# Side-chain swaps in a minibinder against a VOC family protein

The target is a VOC family protein from Gammaproteobacteria.

Target sequence: MKINPYLNFAGNCRQAFEFYAACLDLEPVIMGVTETPVAEHFPADCQHYVMHAQIDNGEGLTLMGCDAPAEMYERPAGSSVAIQADTIVEAERIFAALSEGGNITMPIAETFWSQRFGSFVDKFGISWMVNGPAPLGAEPECA

Starting binder sequence: SRPVPVRVRKKGRFIYIEAKEVGIYYAAIRQRSGLYRVLRLERKPSGRVVKEFLDIFLSERELHELAEAVAREYAQ

In silico complex, binder last:
């Protein structure tokens, strides 16, 4: 059993997934409307829409999305995609890359539950959290 | 009483099952596992296309079985 994020966009899903793939150093799979047998049934101004996009690293990272019809699209709210990074360097790199052009809601920094944590809304309106490694297991120094 | 014509078309990592006469289509995306994630597309009488994201993964063999089932299910 898996749970994967599925993101909706208002016509810019291709740009979003190309950006995410670049930030994550992965390759996107993008099925555009024009590549499907139903392209002729879409309006001319929706021919650039994405029917399905995904990014997969083979190690548990799966991100999916599409373009929703304008009348059905709602701006995301109240939810975030959370990234668990294995190192501080990775957490900081991913945070900087994905937040480019967006709005930082919590600058990445050390917290009591994580060596690095930060959150932002990206330039496509998607809300993210980046969580670095758990705090080091060091015991408080004995007096 | 005759099966609906169904075309299976493979294009790279995509497989399409096309039952154009009844407006039913499946689009399948090959995953790293070699299985295919499946979408169902339906052209309604109004001309609108409705997408259903299926929560299933099928082999290529199972996709051909799906195509045969579609041909029988919508037989006229």
């Amino acid at each position: 059993m898996k749970i994967n994020p599925y993101l909706n966009f208002a016509g810019n899903c291709r740009q979003a997934f190309e950006f995410y793939a670049a930030c994550l150093d992965l390759e996107p799979v993008i099925m555009g409307v024009t590549e499907t047998p139903v392209a002729e049934h879409f309006p001319a101004d929706c021919q650039h829409y994405v029917m399905h996009a995904q990014i997969d690293n083979g190690e548990g990272l799966t991100l999916m999305g599409c373009d929703a019809p304008a009348e059905m699209y709602e701006r995301p709210a109240g939810s975030s995609v959370a990234i668990q990074a294995d190192t501080i360097v990775e957490a900081e790199r991913i945070f900087a890359a994905l937040s480019e052009g967006g709005n930082i809601t919590m600058p990445i920094a050390e917290t009591f539950w994580s060596q690095r944590f930060g959150s932002f809304v990206d330039k496509f309106g998607i809300s993210w959290m980046v969580n670095g490694p758990a705090p080091l297991g060091a015991e408080p120094e004995c007096a | 009483s005759r099966p609906v014509p169904v075309r299976v078309r493979k294009k790279g990592r995509f497989i399409y099952i096309e039952a154009k006469e009844v407006g039913i289509y499946y689009a399948a995306i090959r995953q790293r596992s070699g299985l295919y994630r499946v979408l169902r597309l339906e052209r309604k009488p109004s001309g609108r296309v409705v997408k259903e994201f299926l929560d299933i993964f099928l082999s290529e063999r199972e996709l051909h079985e799906l195509a045969e089932a579609v041909a029988r299910e919508y037989a006229q």

All structures and binding changes here are computed, not measured, and reflect how a model judges each mutant's interface.

1. Y16, on the binder's second strand, rests against target M31, T36 and P37 and hydrogen-bonds to the backbone of E35. How does Y16F affect binding? Predicted binding improves over the start. F16 loses the hydrogen bond but lies against all four target residues, which suggests that the ring matters here and the hydroxyl is a burden. This mutant becomes the reference, the best design so far, on which further swaps are made and judged.

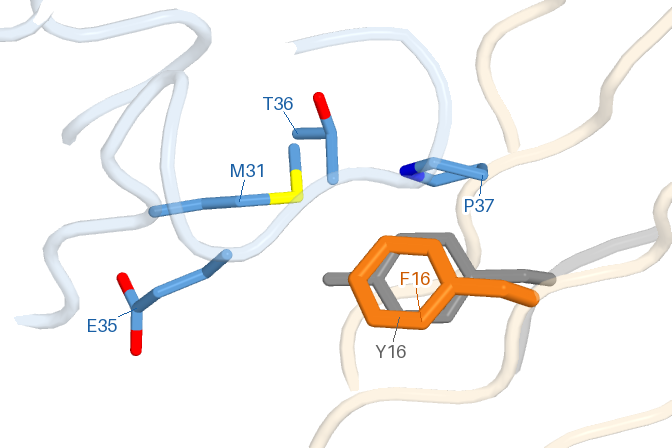
Y16F is shown with the old side chain in gray, the new one in orange, and target M31, E35, T36 and P37 in blue. In every panel, a dashed line is a polar contact in that particular model; the text goes by what most predictions agree on, which may be fewer bonds.

2. Binder I29, on the third strand, contacts target M31 and H52. Is I29T expected to raise or lower affinity? It is expected to lower it, so I29 stays. T29 only grazes target V29, M31, H52 and Q54. Threonine is smaller and more polar, and it probably brings a hydroxyl into a partly covered spot without a good partner.

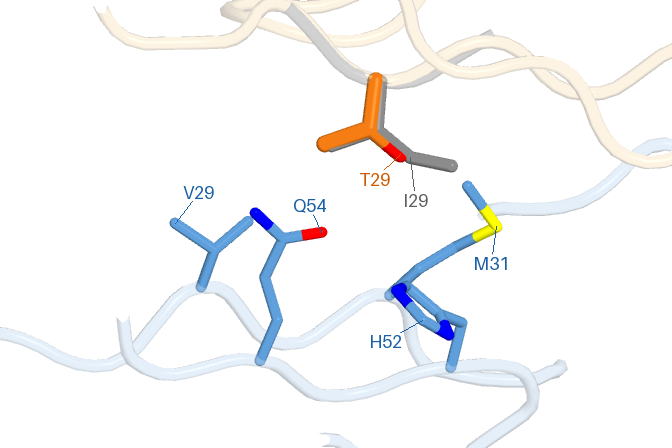
I29T is shown with target V29, M31, H52 and Q54.

3. The ring of binder F16 lies against target M31, E35, T36 and P37. Does binding survive F16V intact? No, predicted binding weakens greatly, and the reference keeps F16. The mutant cannot be placed reliably on the target, so its contacts are unknown. A short, branched valine may simply be unable to span the surface that the ring covers.

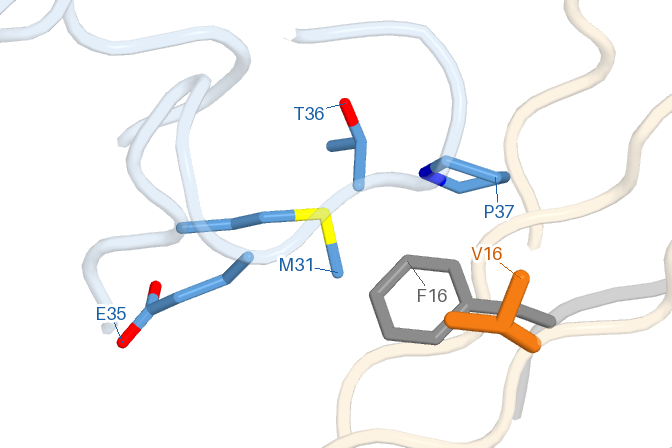
The site of F16V is shown with target M31, E35, T36 and P37.

4. E18, on the binder's second strand, leans on target P37. What does E18H do to binding? Modelled binding suffers, and E18 is retained. H18 also leans on P37, so the contacts do not explain the loss. The swap replaces a flexible, negatively charged side chain with a stiffer ring, and either difference could matter.

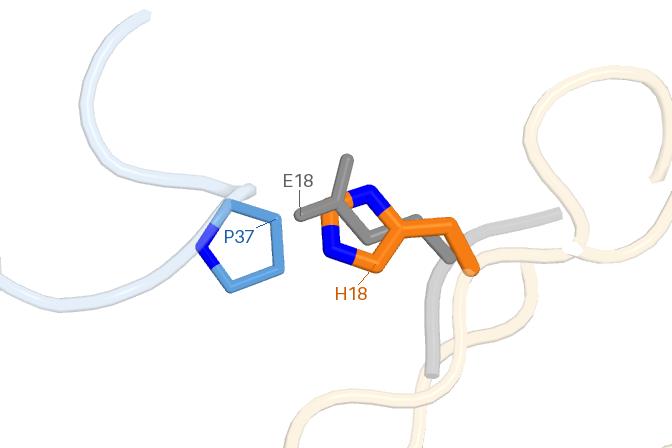
E18H appears beside target P37.

5. Binder F53, on the fifth strand, touches target Y6, H52 and M64. Should F53Y enhance affinity or reduce it? It is predicted to enhance it, and the reference becomes Y16F+F53Y. Y53 gives up the M64 contact but stays against Y6 and H52 and hydrogen-bonds to both. Those target rings carry polar groups, so a side chain with its own polar group probably suits them better.

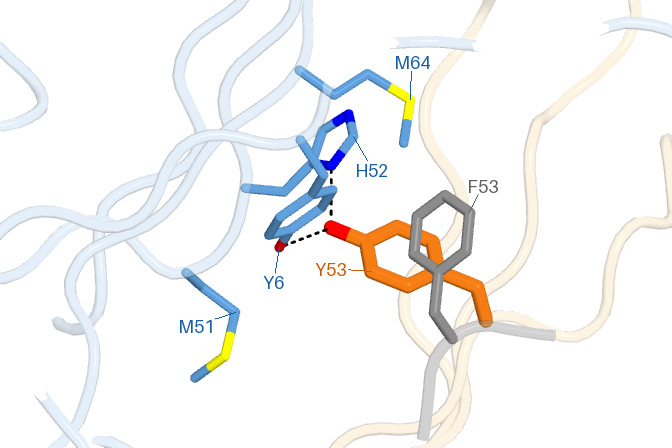
F53Y is drawn among target Y6, M51, H52 and M64.

6. R43, on the binder's fourth strand, lies against target H41. Is binding preserved after R43K? Yes, predicted binding is about the same, and the reference does not change. K43 keeps the H41 contact. Both side chains are long and positively charged, so arginine's particular head group seems to add little.

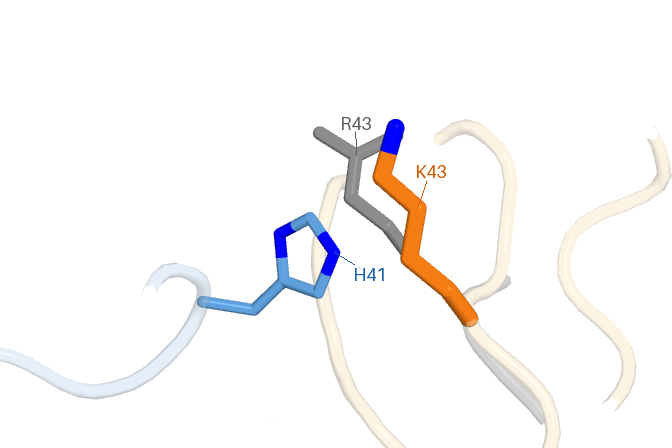
R43K is shown next to target H41.

7. Binder R37, also on the fourth strand, contacts target M64. How does binding respond to R37S? It suffers badly in the prediction, and the swap is dropped. S37 only brushes target Q54. Elsewhere, binder R32 loses its salt bridge to target D56 and its hydrogen bond to that residue's backbone, while binder Y53 loses its hydrogen bond to target Y6. The long arginine may help hold the two proteins in an arrangement that allows these bonds.

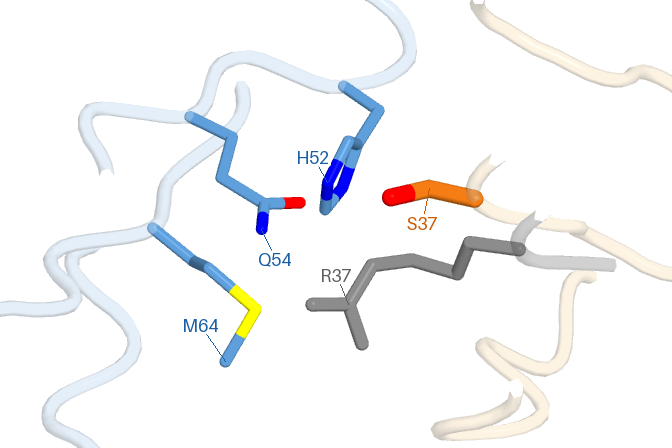
R37S appears with target H52, Q54 and M64.

8. In the reference, binder I29 still meets target M31 and H52. Is I29V expected to strengthen binding or weaken it? It is expected to do neither, and I29 remains. The new valine only skims target V29, M31, H52 and Q54, while binder Y53 picks up a contact with target M64. Threonine has a similar shape and similarly faint contacts yet fares worse, which points to polarity, more than size, as its problem.

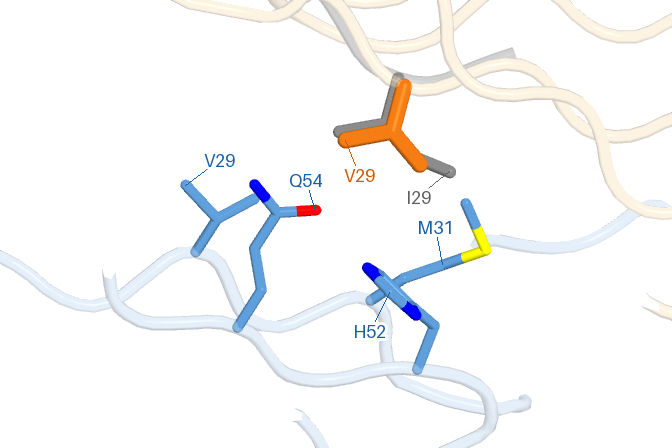
I29V is drawn with target V29, M31, H52 and Q54.

9. V49, on the binder's fifth strand, nestles against target V38, H41 and F42. Does binding come through V49N intact? No, it is predicted to weaken, so V49 is kept. N49 loses V38 and hardly reaches H41 and F42. Binder Y25 gains a hydrogen bond to target H41, and binder Y53 a contact with target M64, but these do not compensate. An amide is probably a poor match for this largely nonpolar cluster.

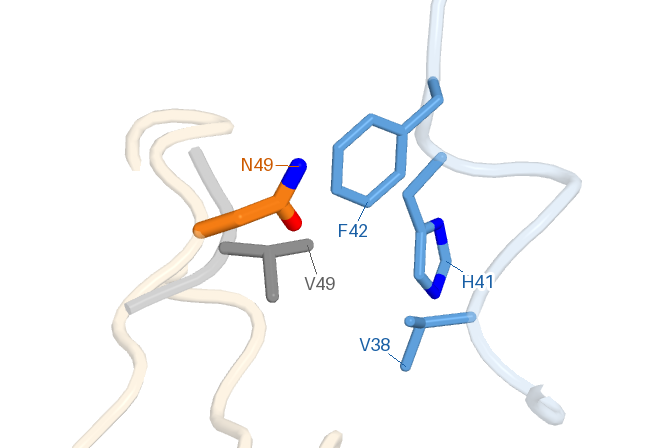
V49N is shown with target V38, H41 and F42.

10. Binder R43 has target H41 as its partner. What effect does R43V have on binding? Computed binding improves, making Y16F+F53Y+R43V the reference. V43 keeps H41 and also meets target V38. Since lysine brings no gain here, the likely advantage is a compact, nonpolar side chain that fits against V38. Valine's preference for strands may help too.

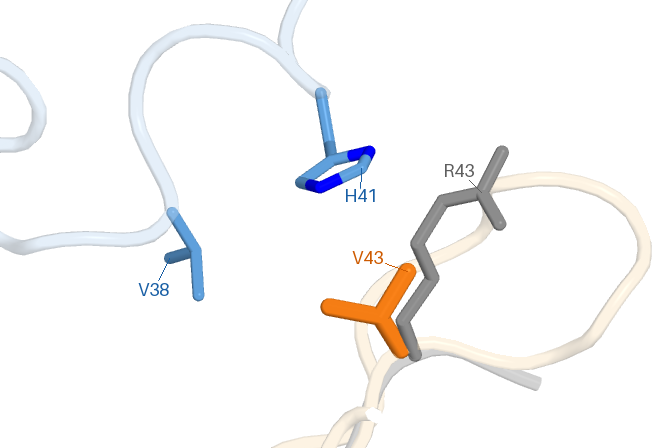
R43V appears beside target V38 and H41.

11. R13, in a binder loop, rests on target V29. Would R13L raise affinity or lower it? Neither is predicted, and the swap is not carried forward. L13 rests on the same valine, and binder R37 regains a contact with target M64 that has faded in the current reference. Leucine and the hydrocarbon stem of arginine apparently serve about equally well here.

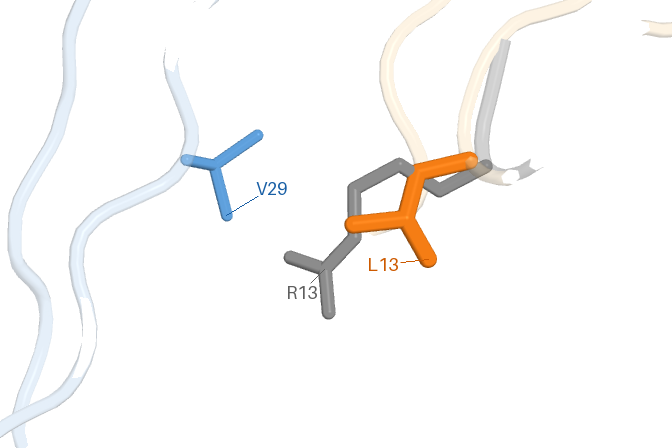
R13L is drawn next to target V29.

12. H64, in the binder's first helix, makes no consistent contact with the target. Does binding withstand H64Y? Yes, it is modelled as essentially intact, and the reference stays the same. Binder Y64 finds no lasting partner on the target either, so the position probably lies too far from the interface for this swap to matter.

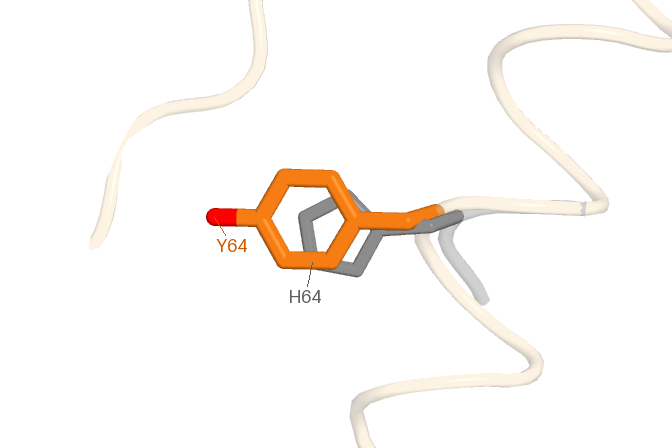
H64Y is shown with no target residue near enough to draw.

13. Binder R37 now makes only glancing contact with target H52, Q54, T62 and M64. How does R37E change binding? Predicted binding suffers, so R37 stays. E37 hydrogen-bonds to target Q54, but binder R32 loses its salt bridge with target D56, and binder Y53 loses both its hydrogen bond and its packing with target Y6. Serine disturbs the same pairs, which supports an indirect role for the arginine despite its faint contacts.

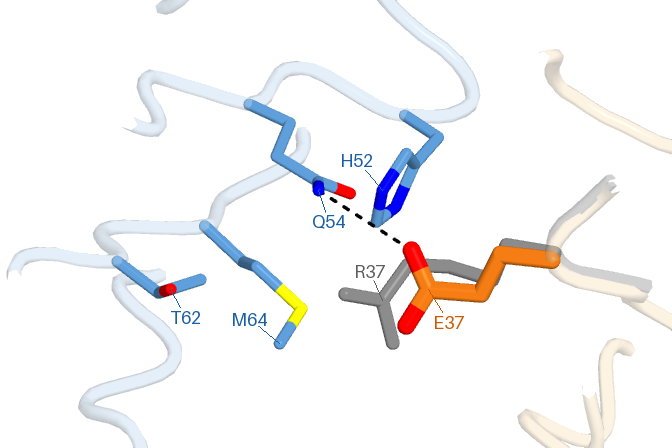
R37E is shown among target H52, Q54, T62 and M64.

14. Binder Y53 sits against target Y6 and H52 and hydrogen-bonds to each. Is Y53N expected to enhance or reduce affinity? It is expected to do neither, and the reference keeps Y53. N53 touches Y6 but makes neither hydrogen bond, so those bonds alone do not explain the ranking at this position. Tyrosine beats phenylalanine and asparagine roughly matches tyrosine, suggesting that polar character counts for more than a ring or any specific bond.

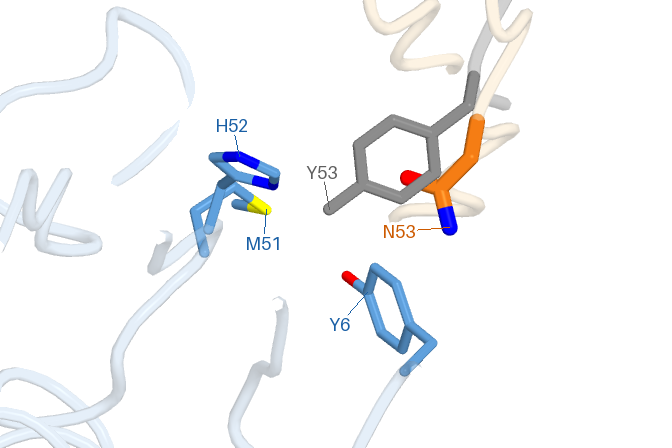
Y53N appears with target Y6, M51 and H52.

15. Binder F16 covers target M31 and the stretch from E35 to P37. Does binding hold up under F16R? No, it weakens sharply in the prediction, and F16 is retained. R16 touches T36 and P37 and hydrogen-bonds to the E35 backbone, but leaves M31. Binder F14, A27 and I29 gain contacts with target E35, T36 and V29, respectively. Meanwhile, binder I29 loses target H52, and binder R32 loses its packing and salt bridge with target D56. A flexible, charged chain seems to replace the ring poorly and may shift how the binder sits.

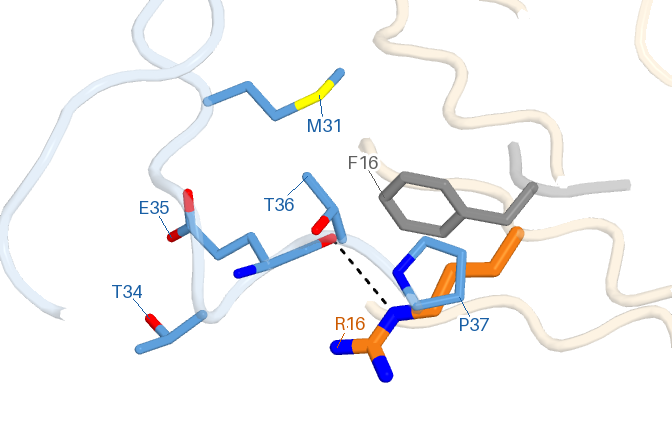
F16R is drawn with target M31, T34, E35, T36 and P37.

16. With binder F16 against target M31, E35, T36 and P37, what is the effect of F16H? Modelled binding suffers, and the swap is set aside. H16 keeps T36 and P37 and hydrogen-bonds to the E35 backbone, but loses M31. Binder F14 gains target E35, while binder R13 loses target V29, binder I29 loses target H52, and binder R32 loses its hydrogen bond to the target D56 backbone. Histidine costs less than valine or arginine, consistent with a site that prefers a flat ring, ideally a nonpolar one.

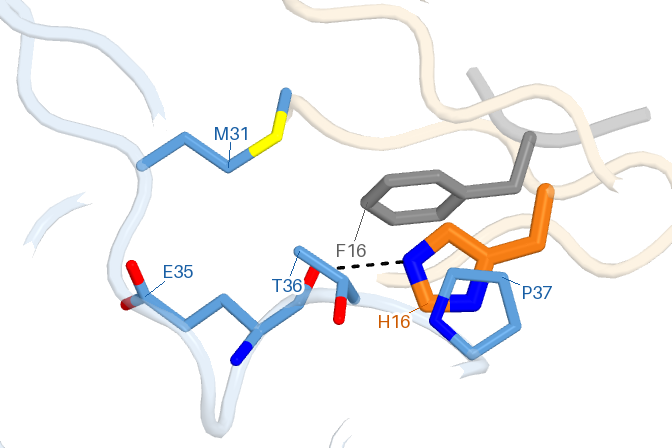
F16H is shown with target M31, E35, T36 and P37.

17. Q31, on the binder's third strand, hydrogen-bonds to target Q54. Should Q31E tighten binding or loosen it? Neither is expected, and Q31 stays. E31 keeps the hydrogen bond while placing a negative charge near the likewise negative target D56, and binder F14 gains a contact with target V29. Any repulsion appears to be mild or offset elsewhere.

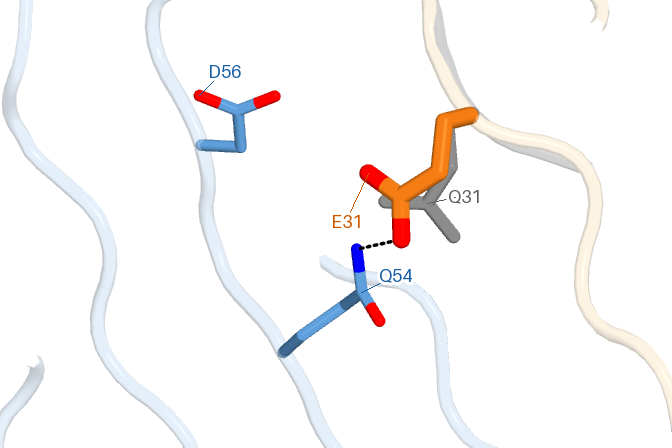
Q31E appears beside target Q54 and D56.

The best design overall is Y16F+F53Y+R43V. It is predicted to bind far better than the start, and its interface is modelled with confidence.

Final binder sequence: SRPVPVRVRKKGRFIFIEAKEVGIYYAAIRQRSGLYRVLRLEVKPSGRVVKEYLDIFLSERELHELAEAVAREYAQ

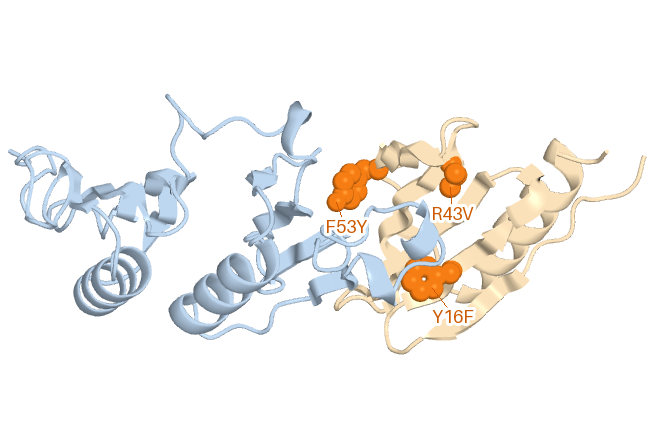
The whole final complex is shown with the target in pale blue, the binder in pale orange, and the side chains that differ from the start as orange spheres.

The predictions favor a binder that covers the target's nonpolar patches with nonpolar side chains. Over target M31, T36 and P37, binder position 16 does best with phenylalanine. Tyrosine, histidine and arginine all hydrogen-bond to the target backbone there, yet all rank lower. Binder position 29, near target M31 and H52, accepts isoleucine or valine. Around target V38, H41 and F42, valine is the best residue tried at both binder positions 43 and 49.

On the more polar part of the surface, the predictions favor tyrosine or asparagine at binder position 53, beside target Y6, and arginine at 37, which appears to support bonds made by other residues. Binder R32 pairs with target D56, and binder K51 hydrogen-bonds to target Y6 and the M51 backbone, though no swap tests either directly. Binder positions 13, 31 and 64 tolerate the swaps tried.

The binder changes to avoid, by these predictions, are above all valine or arginine at 16 and serine at 37, followed by histidine at 16 or 18, glutamate at 37, and small polar side chains at 29 or 49.